# Reading a Nanobody Interface, One Substitution at a Time

The target is a TIGR03067 domain-containing protein from Fodinibius, and the binder is a nanobody of 122 residues. Structures and outcomes alike are computed here; no experiment has tested any of them.

Target sequence: MKYLILLLVCVAVSCQSNDQRLEEGRWIGSLSPMSHPDMENPVAYAVSYNENDELEIILIGPSGDPIQTRKPELKADTLTFSFKEPEEQVFLNCKLVREQSAFSGKCTDMEGKWAQFTMNPPQ

Starting design: QVQLQESGGGLVQAGGSLRLSCAVSGSSVSDLFMGWYRQAPGKQREFVASISSDGSTDYRDSVKGRFTISRDNAKNTVYLQMNSLKPEDTAVYYCNALTPSSRSFLGVRSYWGQGTQVTVSS

Structure prediction before any mutation:
Amino acid sequence: MKYLILLLVCVAVSCQSNDQRLEEGRWIGSLSPMSHPDMENPVAYAVSYNENDELEIILIGPSGDPIQTRKPELKADTLTFSFKEPEEQVFLNCKLVREQSAFSGKCTDMEGKWAQFTMNPPQ
Amino acid sequence: QVQLQESGGGLVQAGGSLRLSCAVSGSSVSDLFMGWYRQAPGKQREFVASISSDGSTDYRDSVKGRFTISRDNAKNTVYLQMNSLKPEDTAVYYCNALTPSSRSFLGVRSYWGQGTQVTVSS
Repeated sequence: MKYLILLLVCVAVSCQSNDQRLEEGRWIGSLSPMSHPDMENPVAYAVSYNENDELEIILIGPSGDPIQTRKPELKADTLTFSFKEPEEQVFLNCKLVREQSAFSGKCTDMEGKWAQFTMNPPQ
Repeated sequence: QVQLQESGGGLVQAGGSLRLSCAVSGSSVSDLFMGWYRQAPGKQREFVASISSDGSTDYRDSVKGRFTISRDNAKNTVYLQMNSLKPEDTAVYYCNALTPSSRSFLGVRSYWGQGTQVTVSS
């Protein structure tokens, strides 16, 4: 009885991994601009940690050209970062909220235009 | 290539009304996501109102109930009816269109008009 309770508590506590760290690797999702919500453009996220244990995220769209994000940060269930869209030359601030293992939320430019982003863990 | 030309700006007293027009060429206005933005001196350009291709509208909170976006597909024109104008509405108003674009990471391209000045005196 006490051993089984410890196993359940250990599984529950162990499955609540450190929410201050994302799984490294290739996350996959989509984006939908506010103007065309039925449009789903694929996006990949290369997630890694540098020598100083700082989060790095690179966005990769269909062209394959990398977009380096700025100031990626995970606080509790909220992932924030920013990036410059290379073709339209607009700067976007992103706030994605974790729901289970995946993130979703909005990236918004300085004028209030936004796109919905999803970010699913490596599998 | 989409081209946008605003008109209808001017000087008006507080409490007054103006109607802005945005003439669209190079595409049908019914196929576009259209919007109005404004920029006051020393501030960043900000969203005012939008109308999607299906006719759904959205507004900045500070203009809800005072401003109305609409379109006339036969004239290929988008309007912004501005009522109960306040000095804080003083700005250059810009028409904007968003079109699908495979060249953009976000999947859309933005087109802007040259702007029309609206000045609201107290």

Numbering runs sequentially along each chain, so the binder's numbers do not follow an antibody scheme.

In the starting model, the nanobody leans on its third loop, CDR3. Binder Phe105 sits deepest, among target Leu31, Val43, Leu59, Ile67, Phe83 and Phe117, while its backbone hydrogen-bonds to Glu85. Next to it, binder Leu106 covers Leu92 and Phe117. Around this greasy center the target is charged: Glu88 lies near binder Arg109, Glu111 pairs with framework Arg45, and Lys113 lies against binder Leu98. Phe33, from CDR1, rests on target Met34 and Ser35.

Each variant below is compared with the incumbent, the best design so far. A variant predicted to bind better becomes the new incumbent; otherwise the incumbent stays.

## 1. Proline in place of Ser102

Ser102 sits in CDR3 and makes no steady contact with the target. The substitution swaps a small polar residue for a rigid one.

How should this variant be ranked against the incumbent in binding the target?

Prediction: about level with it, so the starting design stays the incumbent. In the model, the backbone at 102 now hydrogen-bonds to target Asn41, as do the backbones of Ser104 and Phe105. In exchange, the hydrogen bonds from Ser104 and the Phe105 backbone to Glu85 disappear. These gains and losses may roughly cancel.

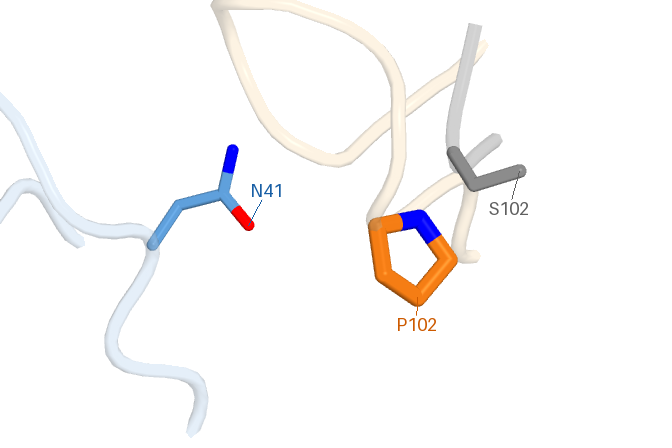
Proline in place of Ser102, with target Asn41; the old side chain is gray, the new one orange and the target blue. In every panel, a dashed line is a polar contact in that particular model; the discussion ignores those that don't recur across predictions.

## 2. Glycine in place of Thr99, with lysine in place of Arg109

Both residues are in CDR3. Thr99 only grazes target His36, while Arg109 lies against target Glu88.

Would you keep this double variant or drop it?

Prediction: keep it; binding improves, and the pair is carried forward as the new incumbent. The contacts do not explain why. Gly99 still only grazes His36, Lys109 touches Glu88 more lightly than arginine did, and framework Gln44 loses its contact with Met110. Lysine does keep the positive charge facing Glu88, but the two substitutions arrive together, so neither can be credited alone.

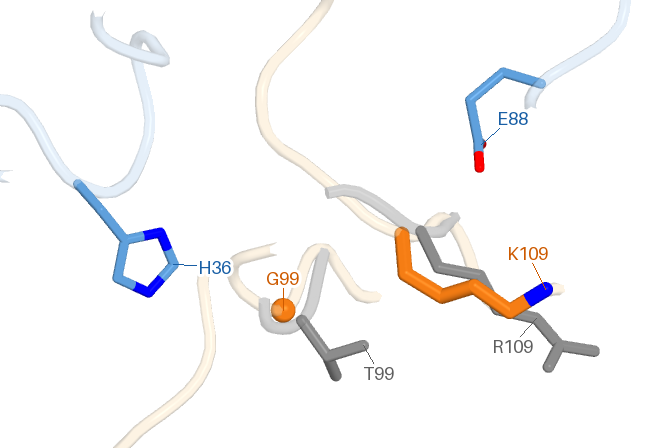
Glycine in place of Thr99 and lysine in place of Arg109, with target His36 and Glu88.

## 3. Valine in place of Ser101, with histidine in place of Ser104

Ser101 has no steady target contact. Ser104 brushes past Glu85, Glu87 and Glu88, an acidic patch of the target.

Does this pair of substitutions affect how the binder binds the target?

Prediction: it seems to; binding weakens by a large margin, and the incumbent stays. The model finds no placement of this variant that can be trusted, so there are no new contacts to read. The loss cannot be divided between valine and histidine.

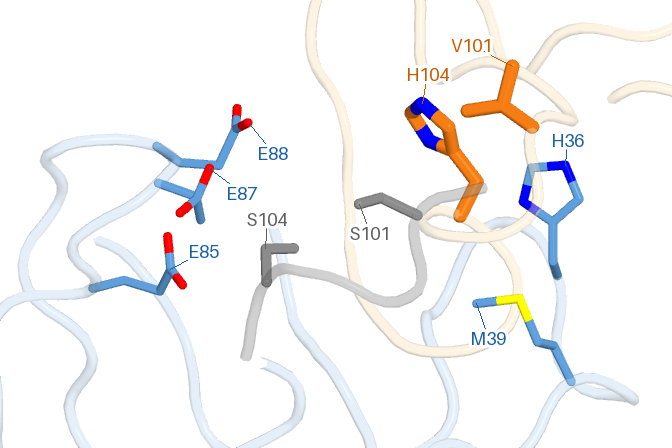
Valine in place of Ser101 and histidine in place of Ser104, laid onto the earlier design's pose, with target His36, Met39, Glu85, Glu87 and Glu88.

## 4. Aspartate in place of Pro100, with phenylalanine in place of Ser110

Pro100 rests against target His36 and Met39. Ser110 hydrogen-bonds to Glu88 through its backbone.

Should you expect these substitutions to leave binding intact, or change it?

Prediction: change it, much for the worse; the incumbent stays. Again the modelled placement is too uncertain to interpret. One plausible factor is that aspartate gives up proline's nonpolar surface beside Met39, but phenylalanine changes at the same time and its share is unknown.

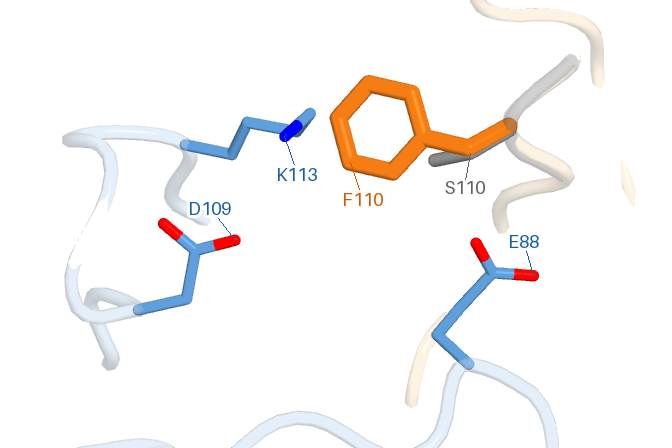
Phenylalanine in place of Ser110, laid onto the earlier design's pose, with target Glu88, Asp109 and Lys113.

## 5. Threonine in place of Ser101

Ser101 returns, this time alone. It still has no steady contact in the incumbent, and threonine keeps the hydroxyl while adding one methyl group.

Say this substitution is engineered into the binder. Gain, loss, or no real change in binding?

Prediction: loss, and a large one; the incumbent stays. The model even shows a new hydrogen bond from the backbone at 101 to target Asn41, so the listed contacts do not account for the result. The added bulk may disturb the loop, though that is only a guess.

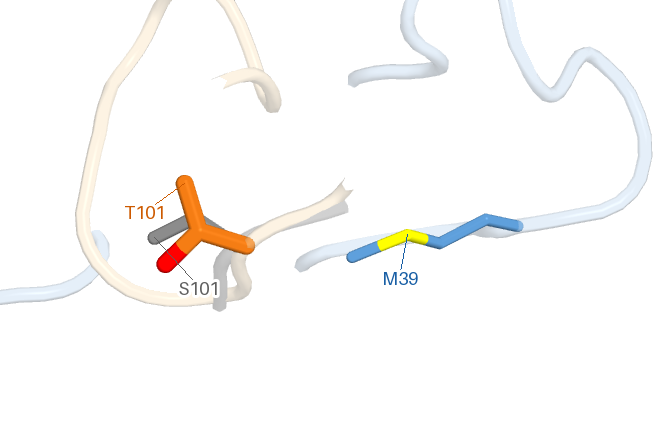
Threonine in place of Ser101, with target Met39.

## 6. Aspartate in place of Leu98

Leu98, near the start of CDR3, lies against target Ser35 and Lys113. A greasy side chain therefore sits beside a positive charge.

Would aspartate help or hurt the interaction with the target?

Prediction: help, and by a large margin; this variant becomes the incumbent. Asp98 keeps the contact with Ser35 and forms a salt bridge with Lys113. Elsewhere, Lys109 now forms a salt bridge with Glu88, the Gln44 side chain hydrogen-bonds to the backbone of Met110, and the Leu106 backbone hydrogen-bonds to Asn41. The likely reason is charge: a negative side chain suits Lys113 better than a neutral one.

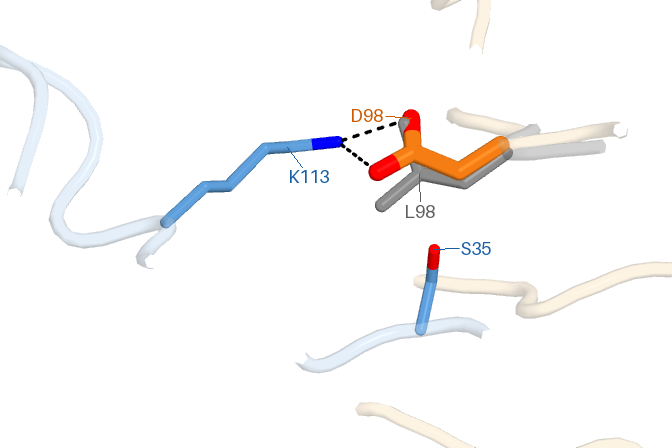
Aspartate in place of Leu98, with target Ser35 and Lys113.

## 7. Asparagine in place of Phe105

Phe105 fills the greasy pocket, touching Leu31, Val43, Leu59, Gly61, Ile67, Phe83, Glu85 and Phe117. Asparagine is smaller and polar.

How should this variant be ranked against the incumbent?

Prediction: far below it, so the incumbent stays. Asn105 gains hydrogen bonds to target Ser63 and Glu85 and keeps the backbone bond to Glu85. But it no longer reaches Leu31, Val43, Leu59, Phe83 or Phe117. The new polar bonds probably do not repay the lost hydrophobic contact.

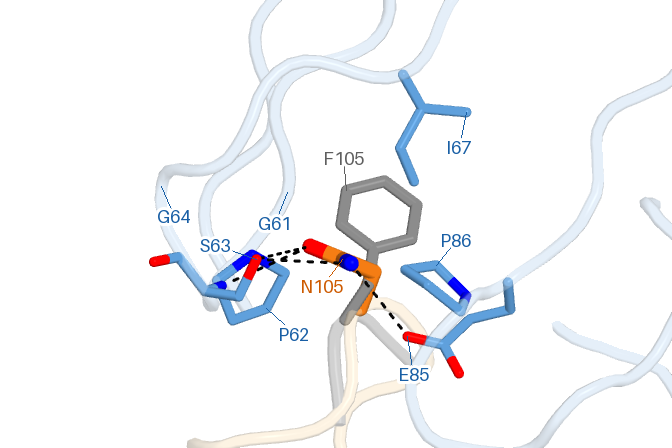
Asparagine in place of Phe105, with target Gly61, Pro62, Ser63, Gly64, Ile67, Glu85 and Pro86.

## 8. Isoleucine in place of Phe105

The same pocket now meets a side chain that is still greasy, but smaller and not aromatic.

Would you keep this variant or drop it?

Prediction: drop it; binding suffers, and the incumbent stays. Ile105 holds on to Val43, Leu59, Gly61 and Ile67, along with the backbone bond to Glu85, but loses Leu31, Phe83 and Phe117. Greasiness alone seems insufficient; the pocket appears to want phenylalanine's size as well.

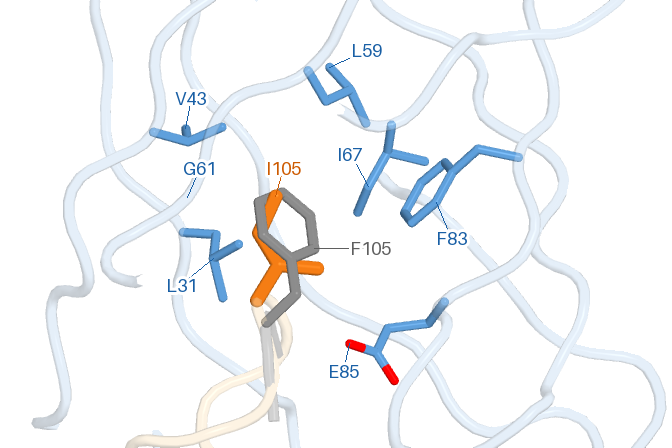
Isoleucine in place of Phe105, with target Leu31, Val43, Leu59, Gly61, Ile67, Phe83 and Glu85.

## 9. Tryptophan in place of Asp98

Asp98 touches Ser35 and forms the salt bridge with Lys113. Tryptophan offers a large aromatic surface and no charge.

Does this substitution affect how the binder binds the target?

Prediction: it seems to; binding weakens greatly, and the incumbent stays. Trp98 still lies against both Ser35 and Lys113, but the salt bridge is gone. Touching Lys113 is probably a poor substitute for pairing with its charge.

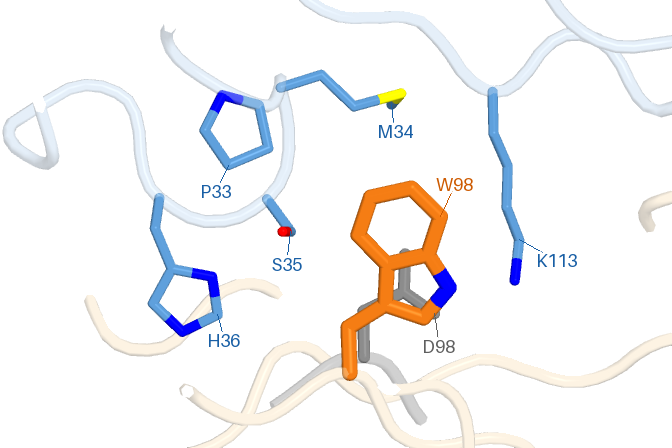
Tryptophan in place of Asp98, with target Pro33, Met34, Ser35, His36 and Lys113.

## 10. Glutamine in place of Phe33, with serine in place of Asp98

Phe33 covers target Met34 and Ser35, and Asp98 pairs with Lys113. Both replacements are polar and uncharged.

Should you expect binding to stay intact, or change?

Prediction: change, much for the worse; the incumbent stays. Gln33 keeps Ser35 but loses Met34. Ser98 hydrogen-bonds to Lys113, though without a charge to pair with it. Either loss could matter, and this variant cannot separate them.

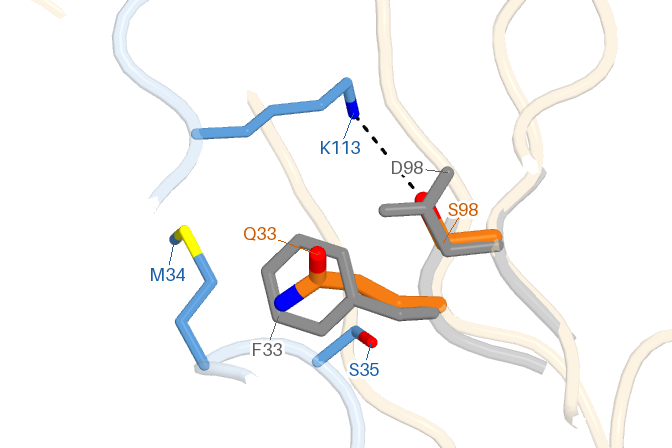
Glutamine in place of Phe33 and serine in place of Asp98, with target Met34, Ser35 and Lys113.

## 11. Tyrosine in place of Phe105, with phenylalanine in place of Leu106

Phe105 fills the pocket. Leu106 touches Leu31, Glu85, Leu92 and Phe117, and its backbone hydrogen-bonds to Asn41.

Say both substitutions are engineered in. Gain, loss, or no real change?

Prediction: loss; the incumbent stays. Tyr105 hydrogen-bonds to the backbones of Gly61 and Asp65 but no longer touches Leu31, Val43 or Phe117. Phe106 moves toward Val90, Trp114 and Ala115, and its backbone bond to Asn41 is lost. The greasy center seems to be rearranged rather than better filled, with the blame shared between the two positions.

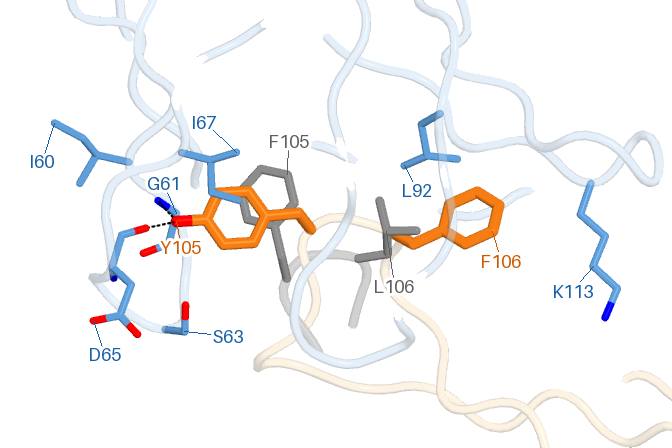
Tyrosine in place of Phe105 and phenylalanine in place of Leu106, with target Ile60, Gly61, Ser63, Asp65, Ile67, Leu92 and Lys113.

## 12. Tryptophan in place of Leu106

Leu106 is now changed alone, from a mid-sized greasy side chain to the largest aromatic one.

Would it help or hurt the interaction with the target?

Prediction: hurt, and badly; the incumbent stays. Trp106 finds Cys107, Trp114 and Ala115 but gives up Leu31, Phe117 and the backbone bond to Asn41. Asp98 also loses its contact with Ser35. Tryptophan is probably too bulky for this spot.

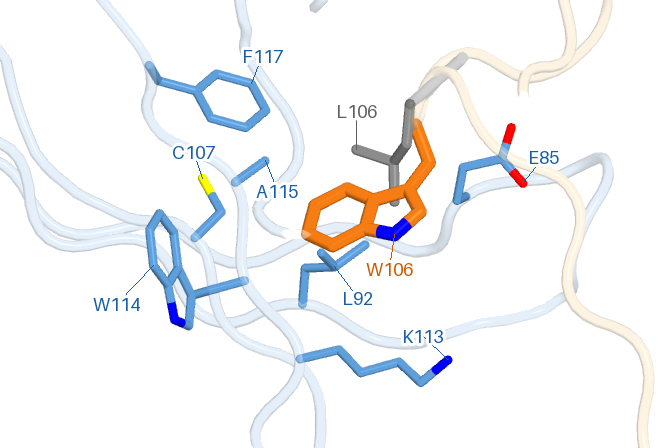
Tryptophan in place of Leu106, with target Glu85, Leu92, Cys107, Lys113, Trp114, Ala115 and Phe117.

## 13. Isoleucine in place of Leu106

Isoleucine has the same number of atoms as leucine and is just as greasy, but branches differently.

How should this variant be ranked against the incumbent?

Prediction: about level with it; the incumbent stays. Ile106 keeps Phe117 and the backbone bond to Asn41 and picks up Ala115, while losing Leu31, Glu85 and Leu92. Similar size and greasiness may be what keeps the balance.

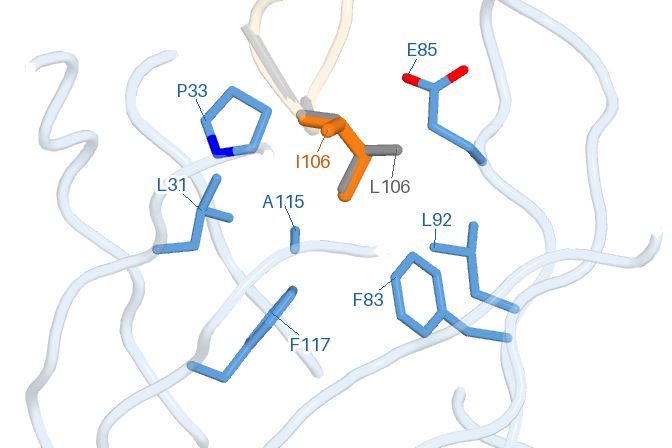
Isoleucine in place of Leu106, with target Leu31, Pro33, Phe83, Glu85, Leu92, Ala115 and Phe117.

## 14. Phenylalanine in place of Leu106

This substitution appeared earlier beside a change at 105; here it stands alone.

Would you keep it or drop it?

Prediction: drop it; binding suffers greatly, and the incumbent stays. Surprisingly, Phe106 keeps every contact leucine made and adds Phe83 and Ala115, so its own contacts do not explain the loss. Elsewhere, Lys109 loses its salt bridge with Glu88 and Pro100 its contact with Met39. The larger ring may cost the loop its fit at the edges.

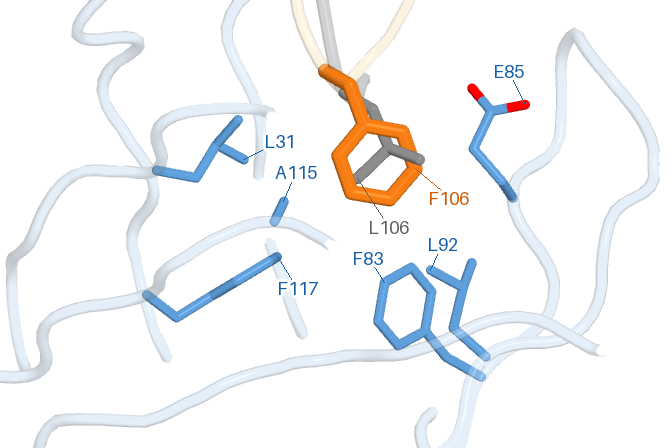
Phenylalanine in place of Leu106, with target Leu31, Phe83, Glu85, Leu92, Ala115 and Phe117.

## 15. Proline in place of Lys109

Lys109 lies against Glu88 and forms a salt bridge with it. Proline has no charge.

Does this substitution affect how the binder binds the target?

Prediction: it seems to; binding weakens greatly, and the incumbent stays. Pro109 has no steady target contact, and the whole modelled pose shifts. Arg45 loses its salt bridge with Glu111, and Pro100 leaves His36. Removing the positive charge opposite Glu88 is a likely part of the cause.

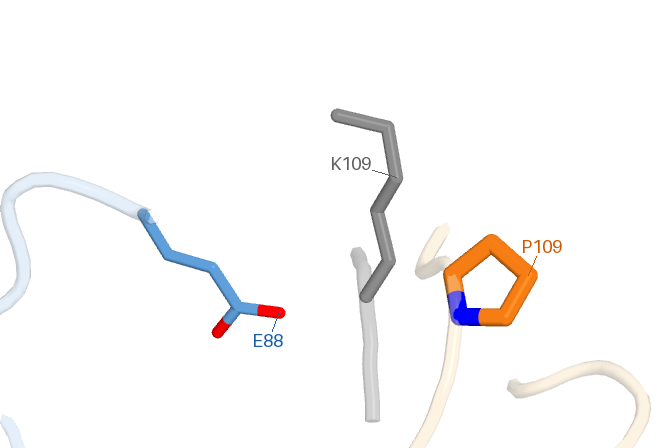
Proline in place of Lys109, with target Glu88.

## The final design

The best design overall carries three substitutions: glycine in place of Thr99, lysine in place of Arg109 and aspartate in place of Leu98. It is predicted to bind far better than the starting design, through a confidently modelled interface.

Final design: QVQLQESGGGLVQAGGSLRLSCAVSGSSVSDLFMGWYRQAPGKQREFVASISSDGSTDYRDSVKGRFTISRDNAKNTVYLQMNSLKPEDTAVYYCNADGPSSRSFLGVKSYWGQGTQVTVSS

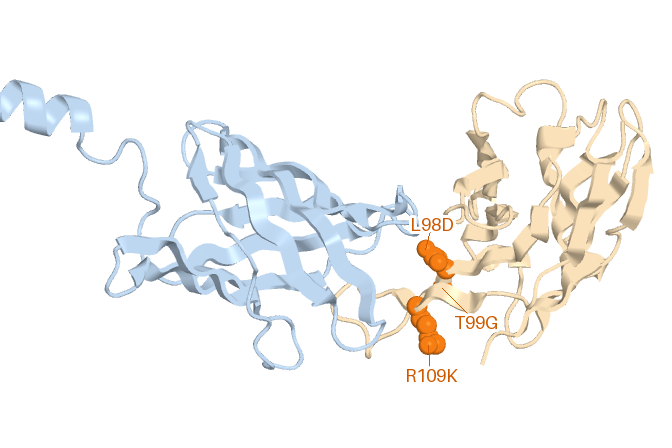
The whole final complex, with the target pale blue, the binder pale orange, and the side chains that differ from the start shown as orange spheres.

## What this target wants from a binder

The predictions favor a greasy center ringed by matched charges. At 105, the target's pocket favors phenylalanine: asparagine and isoleucine both lose ground, and tyrosine has been tried only beside another change. At 106, leucine or isoleucine serves about equally well, while phenylalanine and tryptophan are best avoided.

At 98, facing Lys113, a negative side chain is favored. Leucine and tryptophan do worse, and so does serine, though only in a pair. At 109, facing Glu88, lysine is favored and proline is not; lysine's edge over arginine is unproven because Thr99 changed with it.

Positions with few contacts still deserve care. Ser101 touches little, yet even threonine there is predicted to be costly, whereas proline at 102 made little difference in the starting design. Phe33, Pro100, Ser104 and Ser110 are sensibly left alone, although each was changed only alongside another residue, so its own importance remains open.